Mutating an Antibody Fv Against a DUF2442 Protein

The target was a DUF2442 domain-containing protein from Bacteroidota.

Target sequence: MSTLDKTSDNKIINKRSKDPFDRLIFEKGLRATEIMVNKKLRTMVVLLNNGIVIKVPIDLYNGLKNATQEQLNKWELISGGVGIHWKSLNEDLSLKGLIKESVMASALNRLEGKTKGELSIF

Starting Fv, numbered sequentially along each chain: VH: EVQLVESGGGLVQPGGSLRLSCAASGFTVLDDFIHWVRQAPGKGLEWVARIIEEFIWRRYADSVKGRFTISADTSKNTAYLQMNSLRAEDTAVYYCSRTELWYPKGLDVWGQGTLVTVSS VL: DIQMTQSPSSLSASVGDRVTITCRASQDIFEMLAWYQQKPGKAPKLLIYSASSLQSGVPSRFSGSRSGTDFTLTISSLQPEDFATYYCQQYVDVPFTFGQGTKVEIK

Co-folded model of the target and the binder:
Amino acid sequence: MSTLDKTSDNKIINKRSKDPFDRLIFEKGLRATEIMVNKKLRTMVVLLNNGIVIKVPIDLYNGLKNATQEQLNKWELISGGVGIHWKSLNEDLSLKGLIKESVMASALNRLEGKTKGELSIF
Amino acid sequence: EVQLVESGGGLVQPGGSLRLSCAASGFTVLDDFIHWVRQAPGKGLEWVARIIEEFIWRRYADSVKGRFTISADTSKNTAYLQMNSLRAEDTAVYYCSRTELWYPKGLDVWGQGTLVTVSS
Amino acid sequence: DIQMTQSPSSLSASVGDRVTITCRASQDIFEMLAWYQQKPGKAPKLLIYSASSLQSGVPSRFSGSRSGTDFTLTISSLQPEDFATYYCQQYVDVPFTFGQGTKVEIK
């Protein structure tokens, strides 16, 4: 069962793959610093403390896509920028989730031929 | 060539108002950050304000909040700094500068500056 | 606000000398640090961005480095045209604060 050997836990470390984005956020301190949202453009821009800029379509999120510009402007950073909260919209977004969505969208655009660029797993 | 040219500086009395202009060429003020940075005589650099017009997003230093307003007119490719309730400590050379949104390099383009003197 | 403490406030050096200017951030700013050169009566000019990246058109004798929250601008062999005041600036979070400056005088 799951609690068979506490001594074994001290001697044998059960190695698990760690999400590398968790390391960036929780060990290296990667954070969102500002959010800019434009309803007419259907776009949210997230600024990171390492100079990376993430562009996200708001239509991906049911809580955001039908909101007014005024509601979209009323965001708060969670835990200093690990997440983003819109109190009146029932929407919380994690920085990790935003990063993963942006990477996936970029890869899909290249695979569909909409943008040029190589894909690499090195 | 990417350029910024400031204008509108001059002598003004305390409590007065002045509008500075920052004309851009070689890029659009719509989708990059435009900043104002000031330097009092014999002093260091102080960041004042930033705008990105595409998102109508404005930020200000605490020393100027409520008195200064940054804006842009994309049809003229020009940013503005409206300065109200001016004080002697606002005396400075005012520079406009740029940061690219998607590949920020600090303040990579600067104008030559315009002098604002606030004196009785 | 993030405070940028720059040292020294001034220095004198001879042509050919190696010059080092330091800047310390009061909190982590990652690599979001720029160095500027300003000559009397002129606008500042970007030298280094992202702590160590050399701006286009800047001579290779200029370099930047980072160790934690400590940043260094180095001029490997000082030239007569390097007489100027140098500023660091963090550009991670508003307000985008500058160091107080370092005046470099040529002997």
């Amino acid at each position: 069962m799951s609690t068979l050997d506490k001594t074994s836990d001290n001697k044998i470390i059960n190695k698990r793959s760690k999400d590398p984005f968790d390391r960036l956020i929780f060990e290296k301190g990667l954070r969102a610093t500002e959010i800019m949202v434009n309803k007419k453009l259907r776009t949210m821009v997230v600024l990171l403390n390492n100079g990376i800029v993430i562009k996200v379509p708001i239509d991906l999120y049911n809580g955001l896509k039908n909101a007014t510009q005024e509601q979209l402007n009323k965001w708060e950073l969670i835990s200093g920028g690990v997440g983003i909260h819109w109190k009146s919209l029932n929407e919380d977004l994690s920085l990790k989730g935003l990063i993963k969505e942006s990477v996936m969208a970029s890869a899909l655009n290249r695979l569909e031929g909409k943008t040029k660029g190589e894909l690499s797993i090195f | 060539e990417v350029q910024l040219v400031e204008s509108g500086g001059g002598l003004v009395q305390p409590g007065g108002s002045l509008r500075l202009s920052c004309a851009a060429s070689g890029f659009t003020v719509l989708d990059d950050f435009i900043h104002w940075v000031r330097q009092a005589p014999g002093k260091g650099l102080e960041w004042v304000a930033r705008i990105i017009e595409e998102f109508i997003w404005r930020r200000y230093a605490d020393s100027v909040k409520g008195r200064f307003t940054i804006s842009a007119d994309t049809s003229k490719n020009t940013a503005y700094l409206q300065m109200n309730s001016l004080r002697a400590e606002d005396t400075a050379v005012y520079y406009c500068s740029r940061t690219e949104l998607w590949y920020p390099k600090g303040l990579d383009v600067w104008g030559q500056g315009t002098l604002v003197t606030v004196s009785s | 606000d993030i405070q940028m403490t720059q040292s020294p406030s001034s220095l004198s050096a001879s042509v050919g000398d190696r010059v080092t200017i330091t800047c310390r951030a009061s909190q982590d700013i990652f690599e979001m640090l720029a160095w500027y050169q300003q000559k009397p009566g002129k606008a500042p000019k970007l030298l280094i961005y992202s702590a160590s990246s050399l701006q286009s058109g800047v001579p290779s004798r200029f370099s930047g480095s980072r160790s934690g929250t400590d940043f260094t601008l180095t001029i490997s062999s000082l030239q007569p045209e390097d007489f100027a005041t140098y500023y660091c600036q963090q550009y991670v979070d508003v307000p985008f604060t500058f160091g107080q400056g370092t005046k470099v005088e040529i002997k």

All structures and effects on binding described here were predicted by computation, and none was measured.

The first round tested L:V92D, and predicted affinity fell sharply. (H: and L: mark the antibody's heavy and light chains; target residues have no prefix.) In the starting design, L:V92 of CDR-L3 rested against N49 in a target loop. The mutant could not be docked with confidence, so its contacts were unknown. A carboxylate is costly to strip of water, and this site may have offered too little in return. The starting design remained the template, the best design so far and the basis for the next mutation.

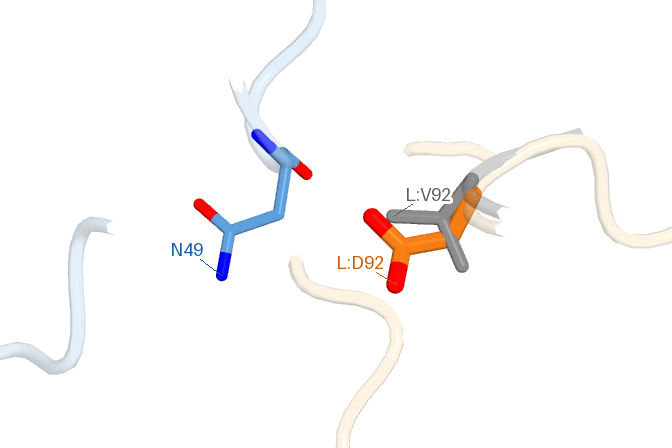
L:V92D near target N49, overlaid on the template's pose, with the old side chain in gray, the new one in orange and the target in blue. In every panel, a dashed line is a polar contact in that particular model; the discussion ignores those that don't recur across predictions.

Round 2 made the mutation L:F30Q, which was predicted to weaken binding greatly. The ring of L:F30, in CDR-L1, had lain across target K28, G29, N49 and N50, and no reliable pose emerged without it. Although these residues are mostly polar, their backbones and amide groups can support a flat ring. A narrow, flexible glutamine probably could not cover the same surface, and it was discarded.

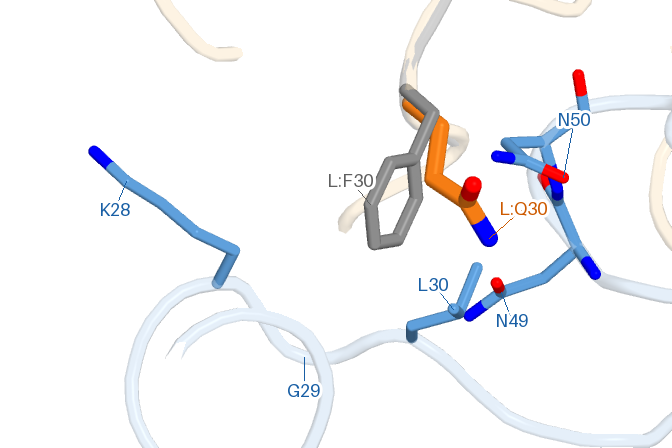
L:F30Q overlaid on the template's pose, beside target K28, G29, L30, N49 and N50.

H:R59Y followed in round 3 and brought a large predicted loss. H:R59 of CDR-H2 had formed a salt bridge with E34, on a target strand, whereas the mutant's binding mode was uncertain. Tyrosine can donate a hydrogen bond but has no positive charge, which suggested that charge pairing mattered here. The template kept its arginine.

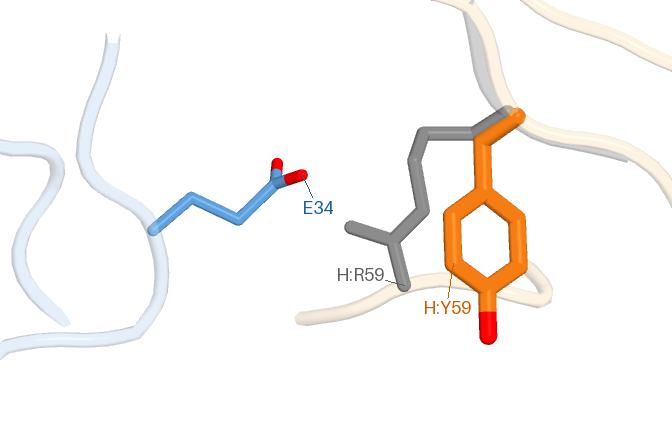
H:R59Y and target E34, with the mutant superimposed on the template's pose.

In round 4, H:F33T was computed to be strongly unfavorable. H:F33 of CDR-H1 had pressed against M36, two residues along the strand from E34. Methionine packs well against aromatic rings, and the short, partly polar threonine would likely have left it poorly covered, though the mutant gave no trustworthy structure to confirm this. Phenylalanine was retained.

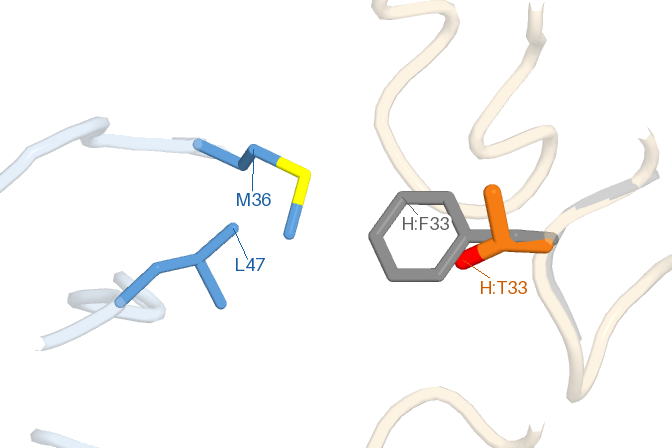
H:F33T placed on the template's pose, near target M36 and L47.

With L:E31D in round 5, predicted affinity rose. This CDR-L1 position made no persistent contact with the target as either glutamate or aspartate, and the mutation kept the charge while shortening the side chain. Elsewhere, H:W57 gained a contact with target N73. An indirect effect on loop shape was possible, but the contacts did not establish a cause. The mutant became the template.

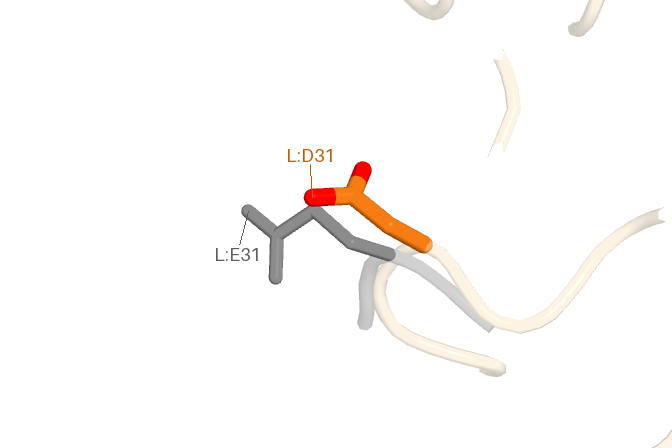
L:E31D, with no target residue near enough to be shown.

Round 6 introduced L:F30W, which was predicted to stabilize the complex. In the current template, the phenylalanine touched target G29, N49 and N50. Tryptophan kept these contacts, reached target K28 and L30, and formed a hydrogen bond to the backbone of G29. The indole offers both a wider face and an NH donor. Taken with the glutamine result, this suggested that the patch rewarded broad aromatic coverage, for which polarity alone was no substitute. L:W30 was carried forward.

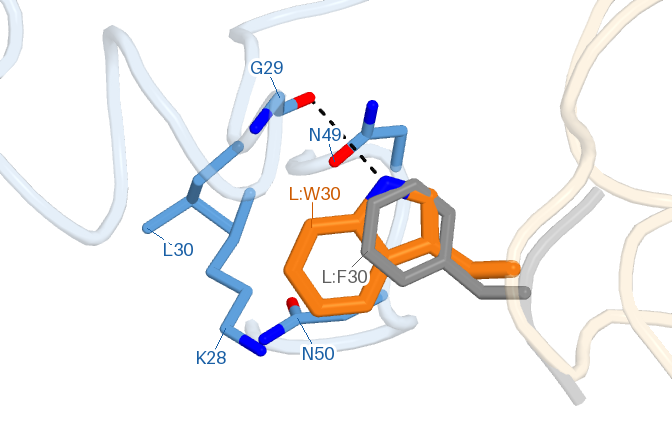
L:F30W among target K28, G29, L30, N49 and N50.

L:M32Q, in round 7, left predicted affinity essentially unchanged. The CDR-L1 methionine had packed against target N50 and G51. Glutamine stayed against N50 and hydrogen-bonded to its backbone, but lost G51. The new bond may have merely offset the lost packing and the cost of taking an amide out of water. The template kept methionine.

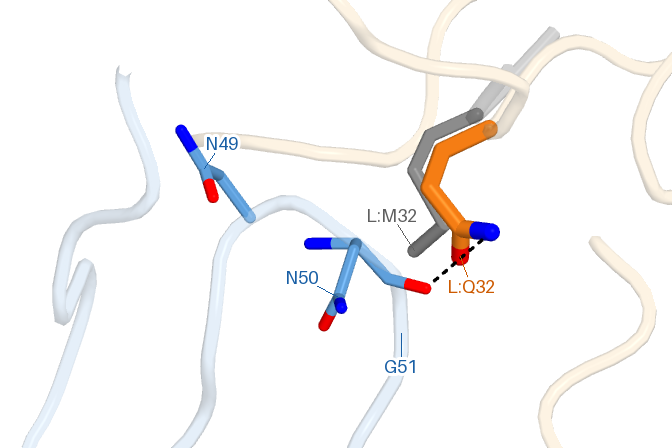
L:M32Q beside target N49, N50 and G51.

The mutation in round 8, H:I56Y, was predicted to destabilize the complex. H:I56 of CDR-H2 had no lasting target contact, and the larger tyrosine only grazed N38. Contacts appeared elsewhere, with H:W57 packing against E34 and L:W30 hydrogen-bonding to N49, so the interface offered no clear explanation. The β-branched isoleucine may have suited the loop's conformation better, and it stayed.

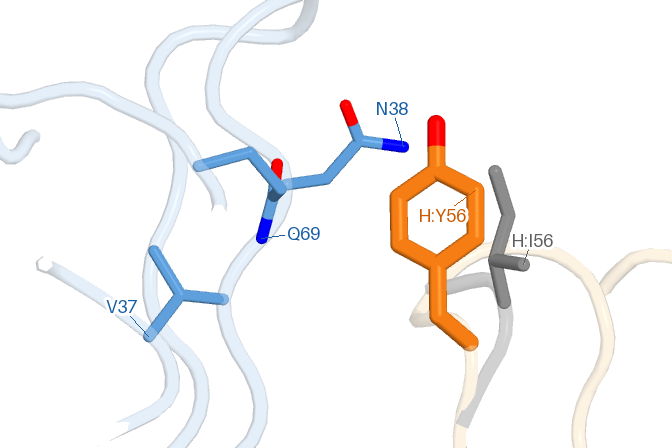
H:I56Y near target V37, N38 and Q69.

Round 9 tested H:W57Y, and the result was a predicted gain. The CDR-H2 tryptophan had hydrogen-bonded to target E34 and leaned on M36, N73 and W75. Tyrosine also hydrogen-bonded to E34 and packed against both E34 and M36, giving up N73 and W75. Meanwhile, H:F33 reached L47 and L:D93 reached T33. Less favorably, L:D93 came close to the like-charged E34, and H:R50 lost its salt bridge to that residue. The smaller ring perhaps let the antibody settle better against the strand, with a hydroxyl well suited to the carboxylate. This mutant replaced the template.

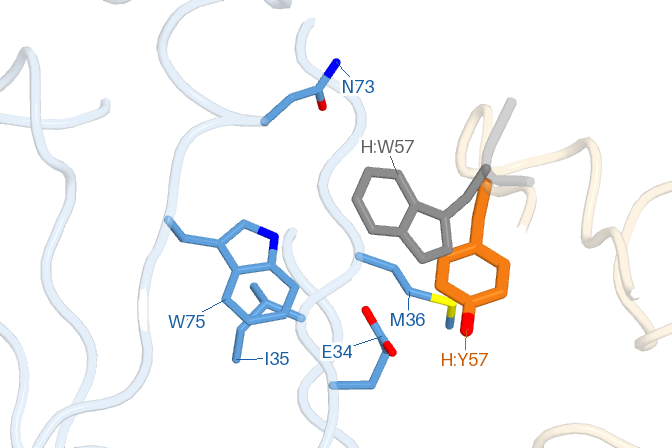
H:W57Y with target E34, I35, M36, N73 and W75.

In round 10, H:I34V was computed to be about neutral. Neither side chain at this CDR-H1 position engaged the target consistently. Removing one carbon while keeping a branched, nonpolar side chain apparently disturbed little, and the mutation was not adopted.

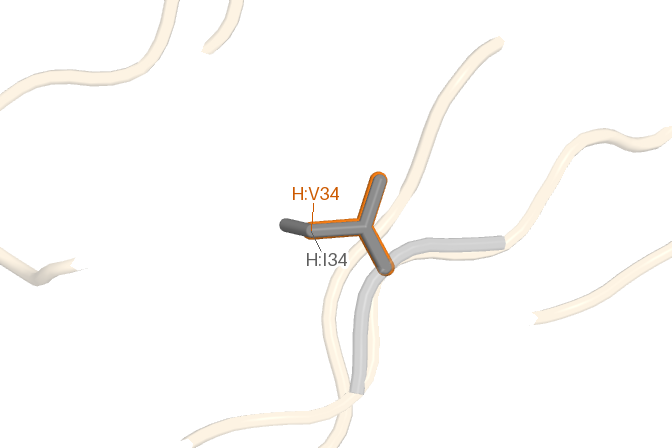
H:I34V, with no target residue within drawing range.

H:I52A, tested in round 11, was predicted to strengthen binding. Isoleucine at this CDR-H2 position had touched target M36, and alanine still did. In addition, H:I56 now met N38, H:L101 met M36, and H:W102 met V45. A plausible reading is that the bulkier side chain had held the surrounding loops away from the target's strands, and trimming it let them approach. H:A52 entered the template.

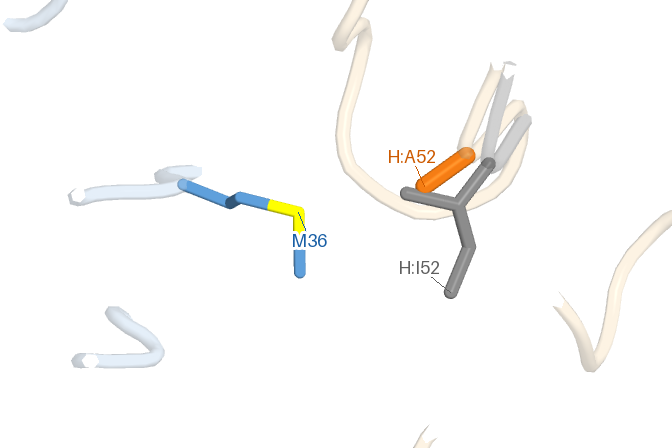
H:I52A next to target M36.

Round 12 made the mutation H:L101I, with no appreciable change in predicted affinity. The CDR-H3 leucine had packed against target M36, whereas isoleucine only brushed M36 and V53, and H:P104 lost its contact with V53. Moving the branch point loosened the local packing, but the position seemed to tolerate either hydrophobic shape. Leucine was kept.

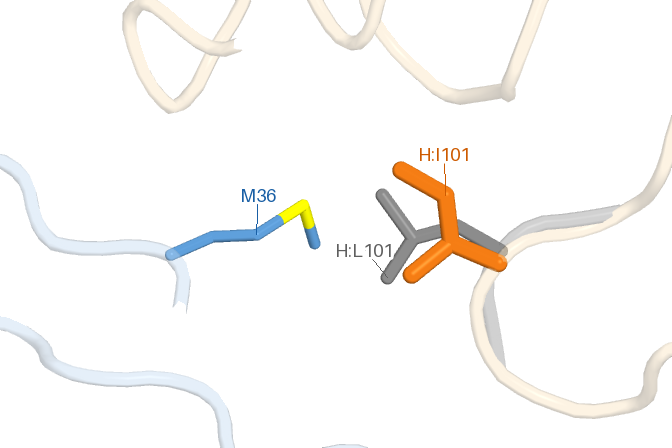
H:L101I next to target M36.

Predicted affinity fell steeply with H:Y57L in round 13. Leucine still packed against target E34 and M36 but could not supply tyrosine's hydrogen bond to E34. Contacts from H:A52 to M36, H:I56 to N38 and L:D93 to T33 also disappeared. H:R50 regained its salt bridge with E34, and H:F55 picked up V37 and N38, without making up the difference. Tryptophan and tyrosine both combine a ring with a hydrogen-bond donor, so the position probably depended on one or both features. The template was unchanged.

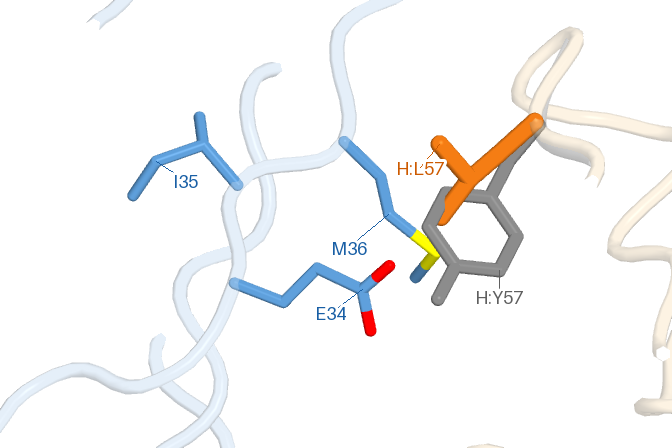
H:Y57L beside target E34, I35 and M36.

In round 14, H:F55P was predicted to destabilize the complex severely. H:F55 of CDR-H2 had covered a largely nonpolar patch formed by target M36, T43 and V45, and the mutant had no dependable pose. Proline removes the aromatic ring and also restricts the backbone, so lost packing, a distorted loop or both could have been responsible. It was not carried forward.

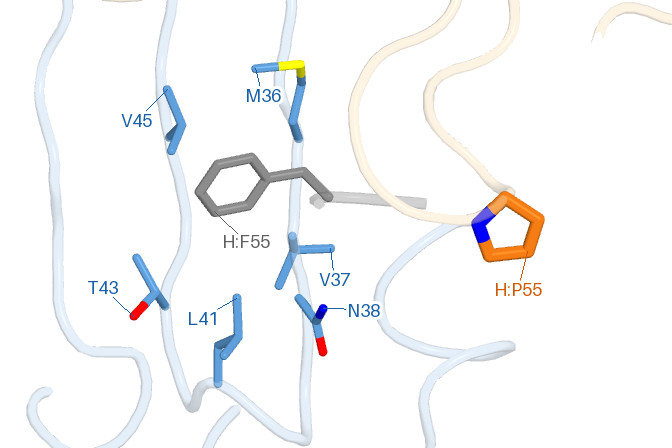
H:F55P superimposed on the template's pose, near target M36, V37, N38, L41, T43 and V45.

The best design overall was the template from round 11, which carried L:F30W, L:E31D, H:I52A and H:W57Y. It had a confidently modelled interface and a large predicted gain over the starting Fv.

Final Fv: VH: EVQLVESGGGLVQPGGSLRLSCAASGFTVLDDFIHWVRQAPGKGLEWVARIAEEFIYRRYADSVKGRFTISADTSKNTAYLQMNSLRAEDTAVYYCSRTELWYPKGLDVWGQGTLVTVSS VL: DIQMTQSPSSLSASVGDRVTITCRASQDIWDMLAWYQQKPGKAPKLLIYSASSLQSGVPSRFSGSRSGTDFTLTISSLQPEDFATYYCQQYVDVPFTFGQGTKVEIK

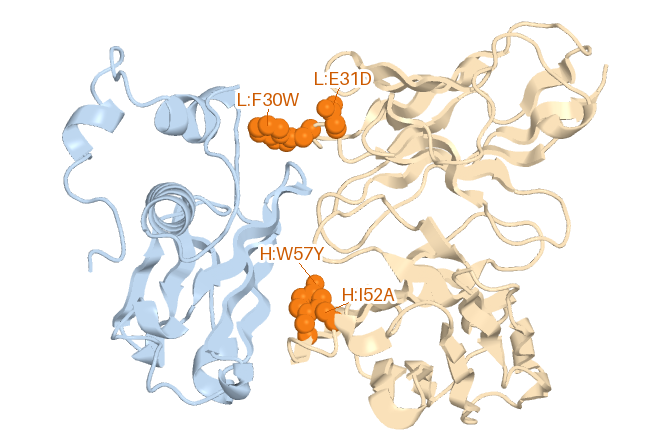
The final complex, with the target in pale blue, the antibody in pale orange and the side chains that differ from the start as orange spheres.

The predictions favored a binder that surrounded target M36 and the neighboring strands with nonpolar side chains. The rings of H:F33 and H:F55 were central, supported by a small H:A52 and by leucine or isoleucine at heavy-chain position 101. H:W102 and H:P104 extended the coverage across V45, V53 and K55, and H:E54 contacted N38 and L41, although these three antibody positions were never varied. At target E34, the preferred partners were the positive charge of H:R59 and an aromatic donor, H:Y57.

On the light chain, the predictions favored the broad ring of L:W30 over target K28 to L30, N49 and N50, with the nonpolar L:V92 beside N49. Position 32 accepted methionine or glutamine, and aspartate was preferred at position 31 for unclear reasons. The computed results argued against giving up the key rings or the charge of H:R59, placing an acid at light-chain position 92, and using the bulkier options tried at heavy-chain positions 52 and 56.